A helix rich in charged residues poses a chemical problem: a binder must cover its few nonpolar side chains without stranding the neighboring charges away from water. Such a helix formed most of the site for a nanobody on cobalt-precorrin-2 C(20)-methyltransferase from Bacillota. All structures and binding outcomes described here were predicted, not measured.

Target: MGKLYGIGVGSGDSDLLTIRAVRTLEKLDVLYTPQAKKGGESTAMGIVSDYLREDLIVKERHFPMNYNDDEKIEAWDMISREIEIDVKEGLHVGFITLGDPMVYSTYVYLLERLINKIEIETIPGISSFINISSSNNFPLVMDRESLAVVSCTDKFDRLSYYVDDFDCLVLMKVYKNFKDVVDLIVKKELSKNAIMVSNSSMENEIVYEDISEALKLEKVPYFSTILINKKWKRK

Starting nanobody: QWQLVESGGGLVQAGGSLRLSCTASGFTFNDYLMGWYRQTAGNEREWVAFITNRKGSIYADSVKGRFTISRDNAKNTVYLQMNSLKPEDTAVYYCAALGLYSSDVSWGQGTPVTVSS

Computed backbone of the complex, before any changes:
Amino acid sequence: MGKLYGIGVGSGDSDLLTIRAVRTLEKLDVLYTPQAKKGGESTAMGIVSDYLREDLIVKERHFPMNYNDDEKIEAWDMISREIEIDVKEGLHVGFITLGDPMVYSTYVYLLERLINKIEIETIPGISSFINISSSNNFPLVMDRESLAVVSCTDKFDRLSYYVDDFDCLVLMKVYKNFKDVVDLIVKKELSKNAIMVSNSSMENEIVYEDISEALKLEKVPYFSTILINKKWKRK
Amino acid sequence: QWQLVESGGGLVQAGGSLRLSCTASGFTFNDYLMGWYRQTAGNEREWVAFITNRKGSIYADSVKGRFTISRDNAKNTVYLQMNSLKPEDTAVYYCAALGLYSSDVSWGQGTPVTVSS
Repeated sequence: MGKLYGIGVGSGDSDLLTIRAVRTLEKLDVLYTPQAKKGGESTAMGIVSDYLREDLIVKERHFPMNYNDDEKIEAWDMISREIEIDVKEGLHVGFITLGDPMVYSTYVYLLERLINKIEIETIPGISSFINISSSNNFPLVMDRESLAVVSCTDKFDRLSYYVDDFDCLVLMKVYKNFKDVVDLIVKKELSKNAIMVSNSSMENEIVYEDISEALKLEKVPYFSTILINKKWKRK
Repeated sequence: QWQLVESGGGLVQAGGSLRLSCTASGFTFNDYLMGWYRQTAGNEREWVAFITNRKGSIYADSVKGRFTISRDNAKNTVYLQMNSLKPEDTAVYYCAALGLYSSDVSWGQGTPVTVSS
């Protein structure tokens, strides 16, 4: 009767919303959106605000990021039960997320709890690394080439092996370890094969076409992504 | 500062009934999601029942048809009416709350329920 819609809203610009995402947003009865830390409006909400019905119920939640915290697991369980009730009462319920719902999104926590209990429709969105690739004319993979998409939050030890084994790498969320990551790229003689973009498609976007210049920075923003293509070299 | 306090537990014979209450003090919880959980010694905590701020409810399969969750927002109280009790329902029962702006579930201290055969 109702449905849960997992909606990818892209990576900053509202003109990167898909037509399907816009049409879905316009029919929602309830929208779940991440609350921005420290009380600000979420980036995802800013992207979609013009497409929402005036009578839409908006539910802002702090969505836990950690997998192994028992209190966070219980919060996801309770939120999932709320959504289950809303959908079974005939409501169209949306969950928006930056980028795509299937790529490093907490939407998967709802999906795994609800996929066998209610009707679900997942709406694709443009992942940040796809937008970075396209907007900088930096290709990813062709033919028999391989791609690895890796989150670089805490586990650096395996990165050297990924760089050796794959033709193209997408290194997401490099902010905690970014100097070590850049040092590795320089050591592997891949600095001319790499690009770093911070806050892609946002007002404060920064592009580092020469990634060695990032070594001068003390820190980088949370939304920092490095692309490496071993067959694409800056001239 | 604020707490969840369960009451109404005790000893009851199989087939009997108990009504558990969970009252919030120090805040109003009109917009809170509320649940009941239970735990036996040596086991993980088990979800029992859940109710939204709009009084929509769902139940674990093991208690469906026997237990009823309800809430009185004016009294900051959620209830669990437990009928047709079985020895398997013996556990410590916990109230849980999740607020609109919180990612952490708040727990009561628990109230023991013993169902004798």

Numbering ran sequentially along each chain, without an antibody scheme. Each candidate carried mutations in the binder and was compared with the baseline, the best design up to that point.

As a variant of the starting baseline, the candidate with p.Phe50Tyr and p.Ser103His was predicted to be a far weaker binder. Phe50 in CDR2 had covered target Met78, Arg81, Glu82 and Ile85, while Ser103 in CDR3 lay against target His62 and Pro64. No reliable pose emerged, and the two effects could not be separated.

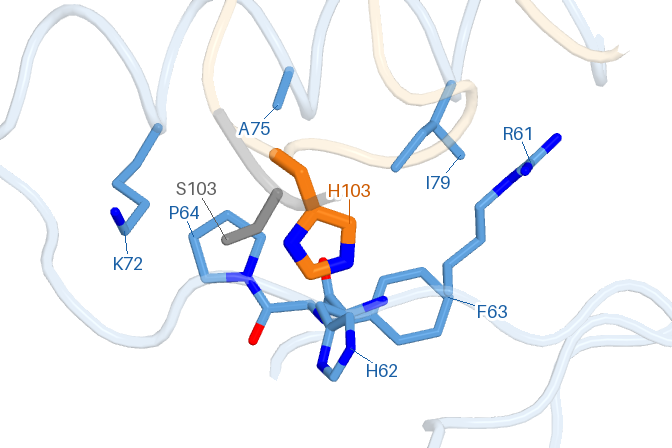
The p.Ser103His mutation is overlaid on the earlier pose, with the old side chain gray, the new one orange, and target residues, including His62 and Pro64, blue. The close-ups each come from a single predicted structure, whose polar contacts are dashed; the text counts only contacts that most of the models share.

The p.Arg54Asn and p.Val105Tyr mutations greatly reduced predicted affinity and left the pose uncertain. Arg54 in CDR2 had formed salt bridges with target Asp86 and Glu89; Val105 in CDR3 had rested on target Glu74, Ala75 and Met78. Lost charge or added bulk could have been responsible.

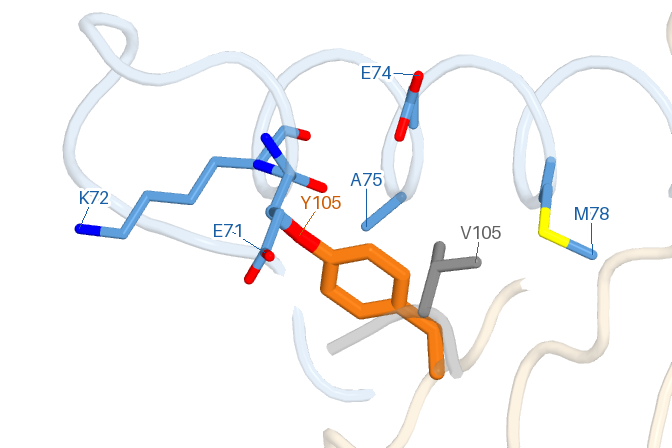
The p.Val105Tyr mutation is shown with target Glu74, Ala75 and Met78.

When binding was modelled for p.Met34Phe, p.Thr52Phe and p.Ser57Ile, the candidate bound about as strongly as the baseline, which was retained. The pose changed, however. In CDR2, Thr52 had contacted target Glu82, whereas Phe52 met target Glu74, Asp77, Met78 and Arg81. Binder positions 34 and 57 remained peripheral.

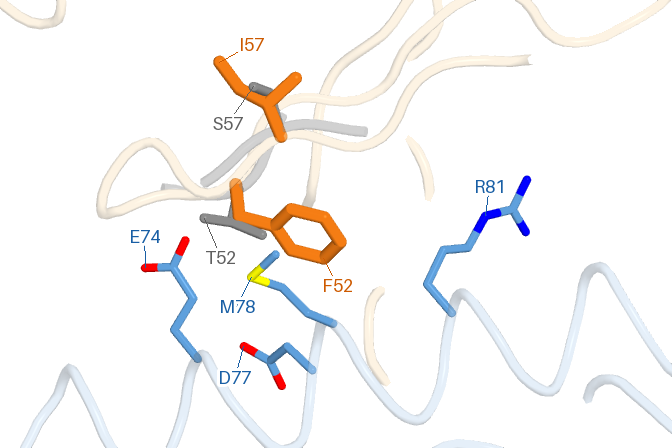
The p.Thr52Phe and p.Ser57Ile mutations appear with target Glu74, Asp77, Met78 and Arg81, the old binder overlaid on the new pose.

The triple mutation p.Leu33Gly, p.Ala96Trp and p.Val105Tyr weakened predicted binding and gave no dependable pose. Leu33 in CDR1 had lain across target Met78 and Glu82. Glycine presumably gave up that packing, while the large CDR3 rings may have crowded the helix.

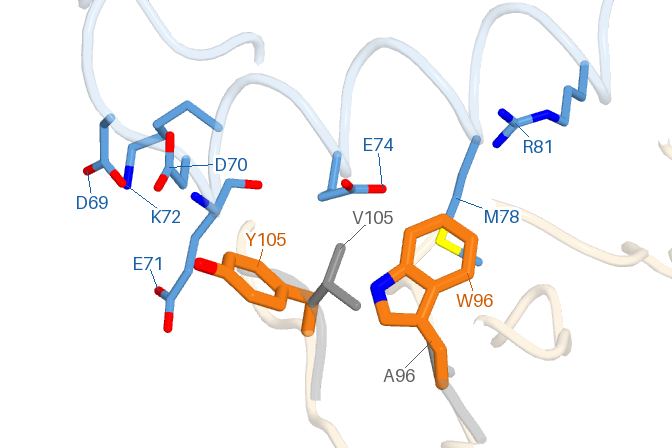
Overlaid on the earlier pose, p.Val105Tyr and p.Ala96Trp appear with target Glu74 and Met78.

The candidate with p.Leu100Ile and p.Asp104Ala, both in CDR3, was a far weaker binder in the prediction. Leu100 had only grazed target Glu60 and Arg61. Asp104 had paired with target Lys72, although it also faced the like charge of target Glu71. Losing that pairing or branching the side chain nearer the backbone at position 100 might have hurt, but the pose was unresolved.

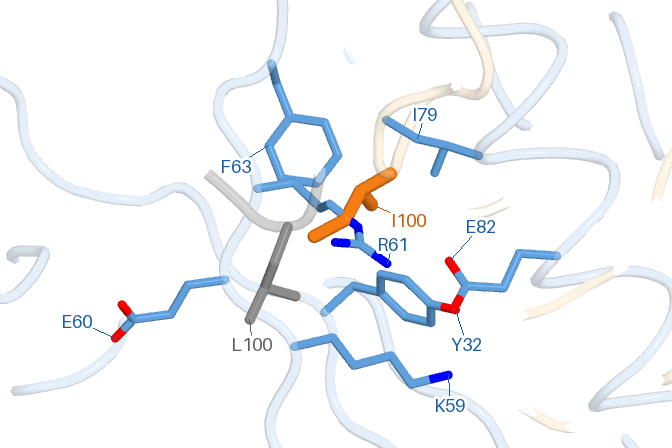
Overlaid on the earlier pose, p.Leu100Ile appears with target Glu60 and Arg61.

The p.Ser103His mutation alone sharply reduced predicted affinity, so it was sufficient to account for the first candidate's result. No trustworthy pose was obtained, but an imidazole ring was plausibly too large for the space serine occupied beside target His62 and Pro64.

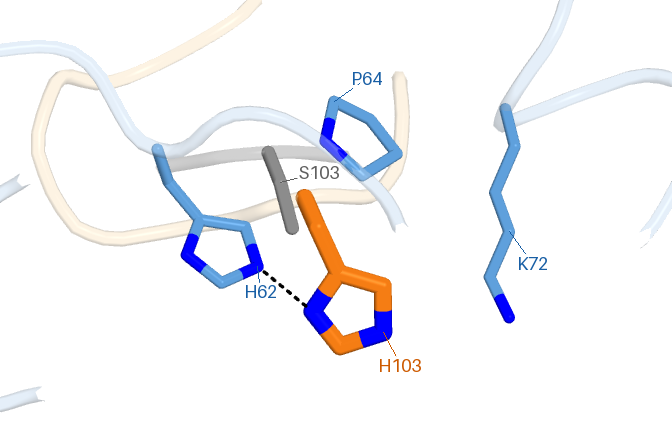
The p.Ser103His mutation is shown with target His62, Pro64 and Lys72.

With p.Tyr101Ser and p.Asp104Lys in CDR3, the candidate was computed to bind more strongly and became the baseline. Lys104 formed a salt bridge with target Asp69 and lay against target Glu71, probably relieving the earlier repulsion. Ser101 kept little of tyrosine's contact with target Gln35, while binder Leu100 settled onto target Arg61. Neither mutation could be credited separately.

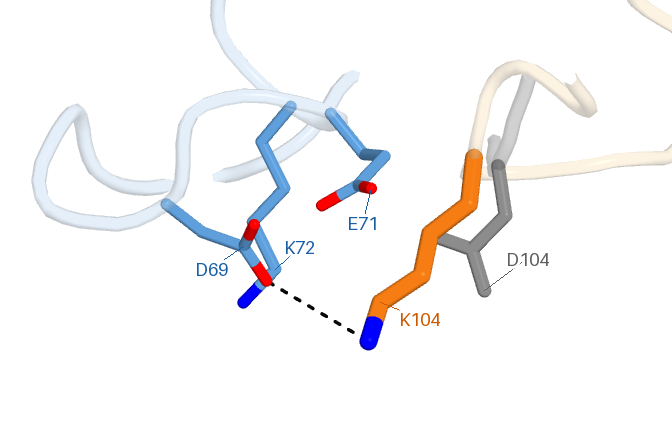
The p.Asp104Lys mutation is shown with target Asp69, Glu71 and Lys72.

The combination of p.Leu33Glu, p.Phe50Tyr and p.Ile58Leu greatly weakened predicted binding, leaving the pose undetermined. The original residues had together covered the target helix from Met78 to Ile85. A carboxylate beside target Glu82 was a likely liability, as was burying a new hydroxyl at binder position 50.

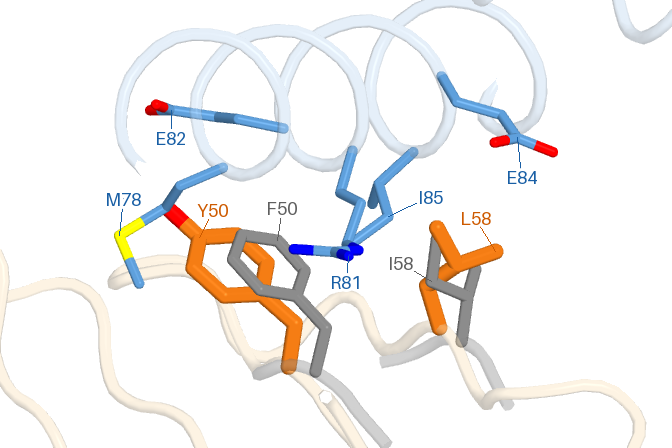
The p.Phe50Tyr and p.Ile58Leu mutations are shown with target Met78, Arg81, Glu82 and Ile85.

The candidate with p.Asn53Tyr, p.Ala96Gly and p.Val105Arg was predicted to be a much weaker binder and could not be placed reliably. Asn53 in CDR2 and Ala96 in CDR3 had scarcely reached the target. Suspicion therefore fell on the long, charged arginine, which replaced compact packing against target Ala75 and Met78.

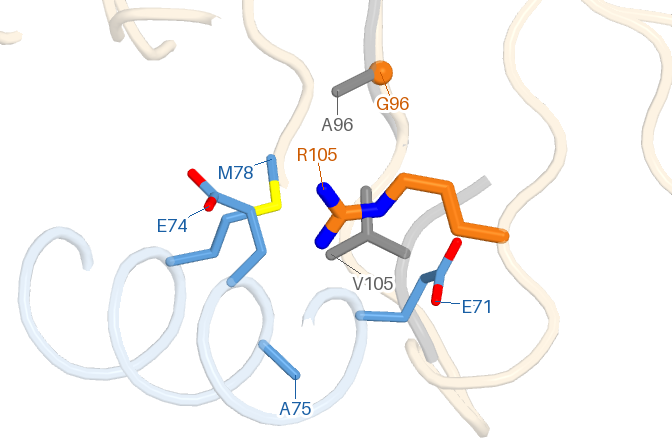
Overlaid on the earlier pose, p.Val105Arg and p.Ala96Gly appear with target Glu74, Ala75 and Met78.

The p.Leu33Phe mutation severely reduced predicted affinity. Leucine had rested against target Glu82, whereas phenylalanine yielded no credible pose. Because both are nonpolar, size and shape apparently mattered at this CDR1 position.

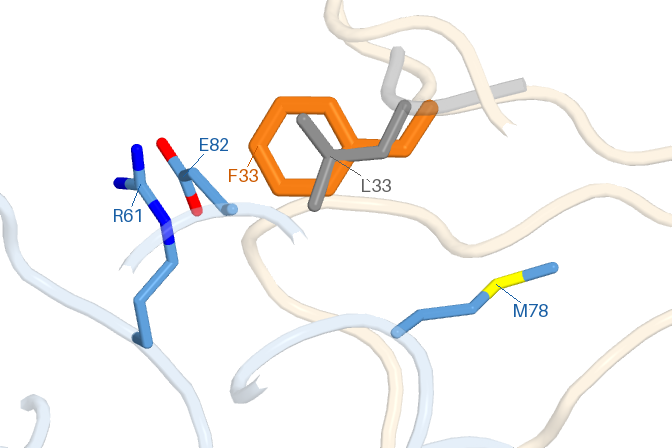
The p.Leu33Phe mutation is shown with target Arg61, Met78 and Glu82.

When p.Ile58Leu was modelled alone, the candidate bound more strongly and became the baseline. This CDR2 side chain kept its contacts with target Arg81 and Ile85 and now reached Glu84 as well. Moving the branch point seemingly improved the fit, even though binder Arg54 lost its salt bridge to target Asp86. The earlier combination had concealed a useful mutation.

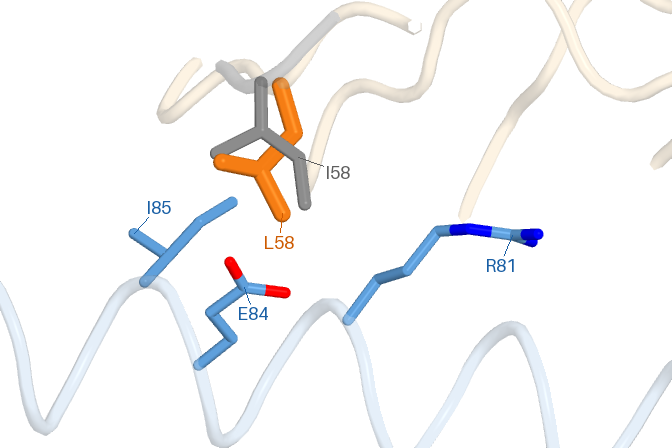
The p.Ile58Leu mutation is shown with target Arg81, Glu84 and Ile85.

The CDR3 mutation p.Ser101Asn left predicted binding essentially as it was and was not carried forward. Asparagine packed against and hydrogen-bonded to target Gln35, which serine had only brushed, while binder Tyr37 lost its packing against target Met78. The new hydrogen bond may merely have replaced one to water.

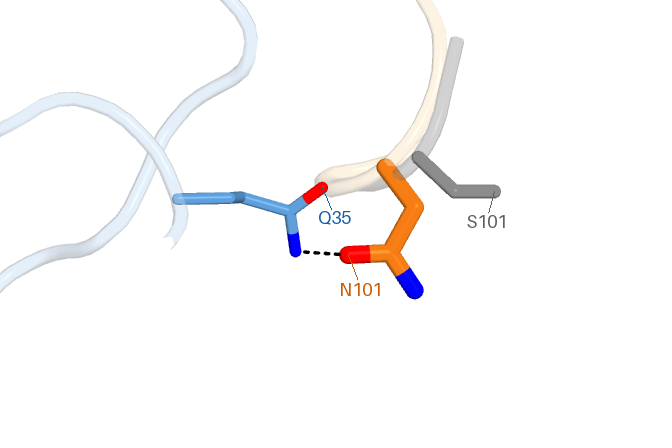
The p.Ser101Asn mutation is shown with target Gln35.

The candidate with p.Leu33Phe, p.Ala97Asp and p.Leu100Tyr was computed to be a far weaker binder, with no settled pose. Phe33 had already been damaging alone. Any further cost of the CDR3 changes, a charge near target Met78 and a ring beside target Arg61, remained unknown.

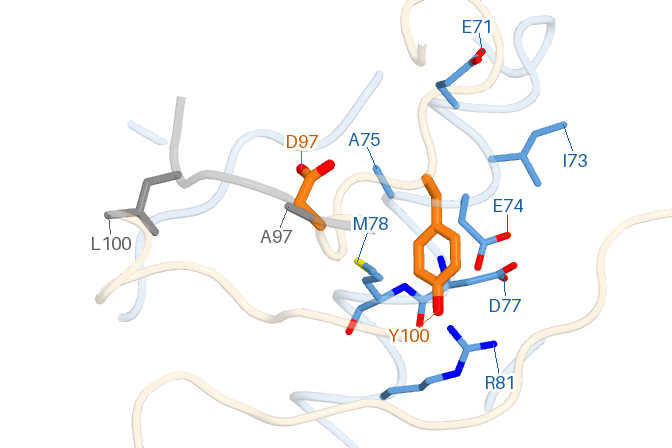
Overlaid on the earlier pose, p.Leu100Tyr and p.Ala97Asp appear with target Glu74, Ala75 and Met78.

The p.Met34Trp, p.Leu100Gln and p.Val105Asn mutations greatly reduced predicted affinity. Polar amides replaced CDR3 side chains that had leaned on target Arg61 and on Glu74, Ala75 and Met78, respectively, perhaps making burial costly. With the pose uncertain, added bulk at CDR1 position 34 could not be excluded as a cause.

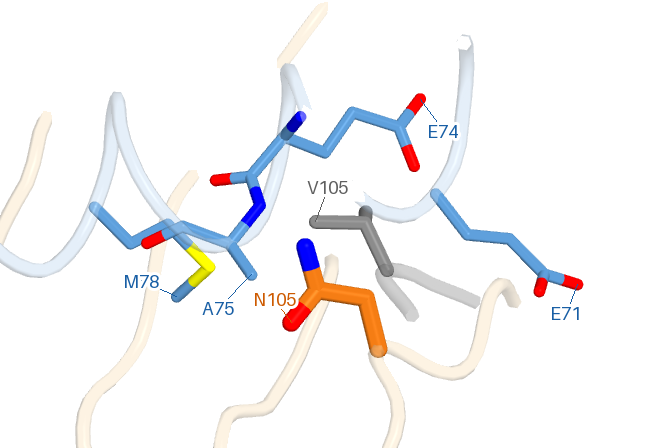
The p.Val105Asn mutation is shown with target Glu71, Glu74, Ala75 and Met78.

With p.Leu33Asn, p.Gly56Ser and p.Lys104Ser, the candidate was expected to bind far less strongly than the baseline and lacked a reliable pose. Gly56 in CDR2 had hardly met target Ile85. Likelier causes were the removal of leucine from target Met78 and Glu82 and of the lysine paired with target Asp69.

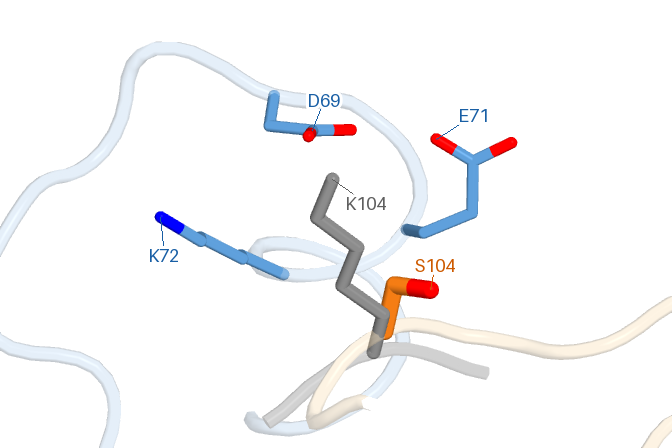
Overlaid on the earlier pose, p.Lys104Ser appears with target Asp69, Glu71 and Lys72.

The triple mutation p.Gly56Ala, p.Ser57Thr and p.Ser103Gly strengthened predicted binding and was kept. In CDR2, Ala56 packed against target Ile85 while Thr57 stayed marginal. Gly103 eased away from target His62, possibly letting CDR3 resettle, and binder Val105 gained packing against target Glu71. Binder Arg54 regained its salt bridge to target Asp86, but binder Lys104 lost its bridge to target Asp69, and binder Thr52 its packing against target Glu82. No single mutation could be given the credit.

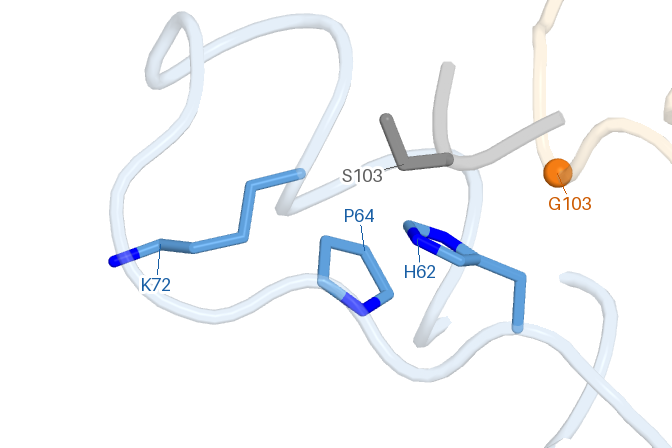
The p.Ser103Gly mutation is shown with target His62, Pro64 and Lys72.

This candidate was the best overall, with a confidently modelled interface and far stronger predicted binding than the start. It carried p.Gly56Ala, p.Ser57Thr, p.Ile58Leu, p.Tyr101Ser, p.Ser103Gly and p.Asp104Lys.

Final nanobody: QWQLVESGGGLVQAGGSLRLSCTASGFTFNDYLMGWYRQTAGNEREWVAFITNRKATLYADSVKGRFTISRDNAKNTVYLQMNSLKPEDTAVYYCAALGLSSGKVSWGQGTPVTVSS

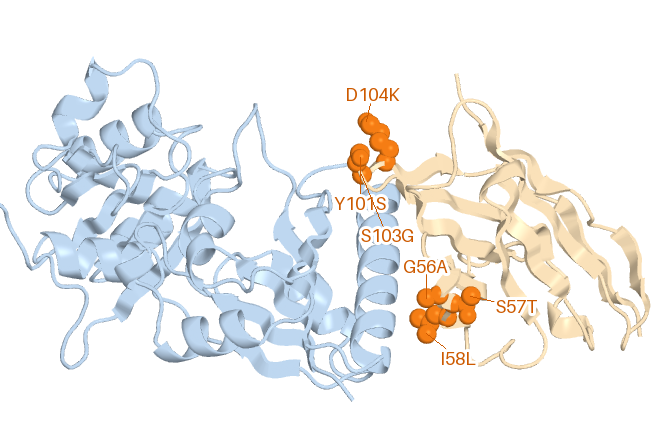
The whole final complex shows the target in pale blue, the binder in pale orange, and side chains differing from the start as orange spheres.

The predictions favored a closely fitted nonpolar cover for the target helix around Ala75, Met78 and Ile85. The binder supplied it through aliphatic Leu33, Ala56, Leu58, Leu98 and Val105 and aromatic Phe50, while framework Tyr37, Trp47 and Trp107, never varied, met target Glu74 or Arg81. At the edges, the favored designs had Arg54 near target Asp86, a small residue at binder position 103, and lysine at 104, although its salt bridge appeared dispensable.

The predictions argued most directly against rings at binder positions 33 and 103. Polar residues at 33, tyrosine at 50, and bulky or polar replacements for Val105 also looked best avoided, though these were tested only in combination.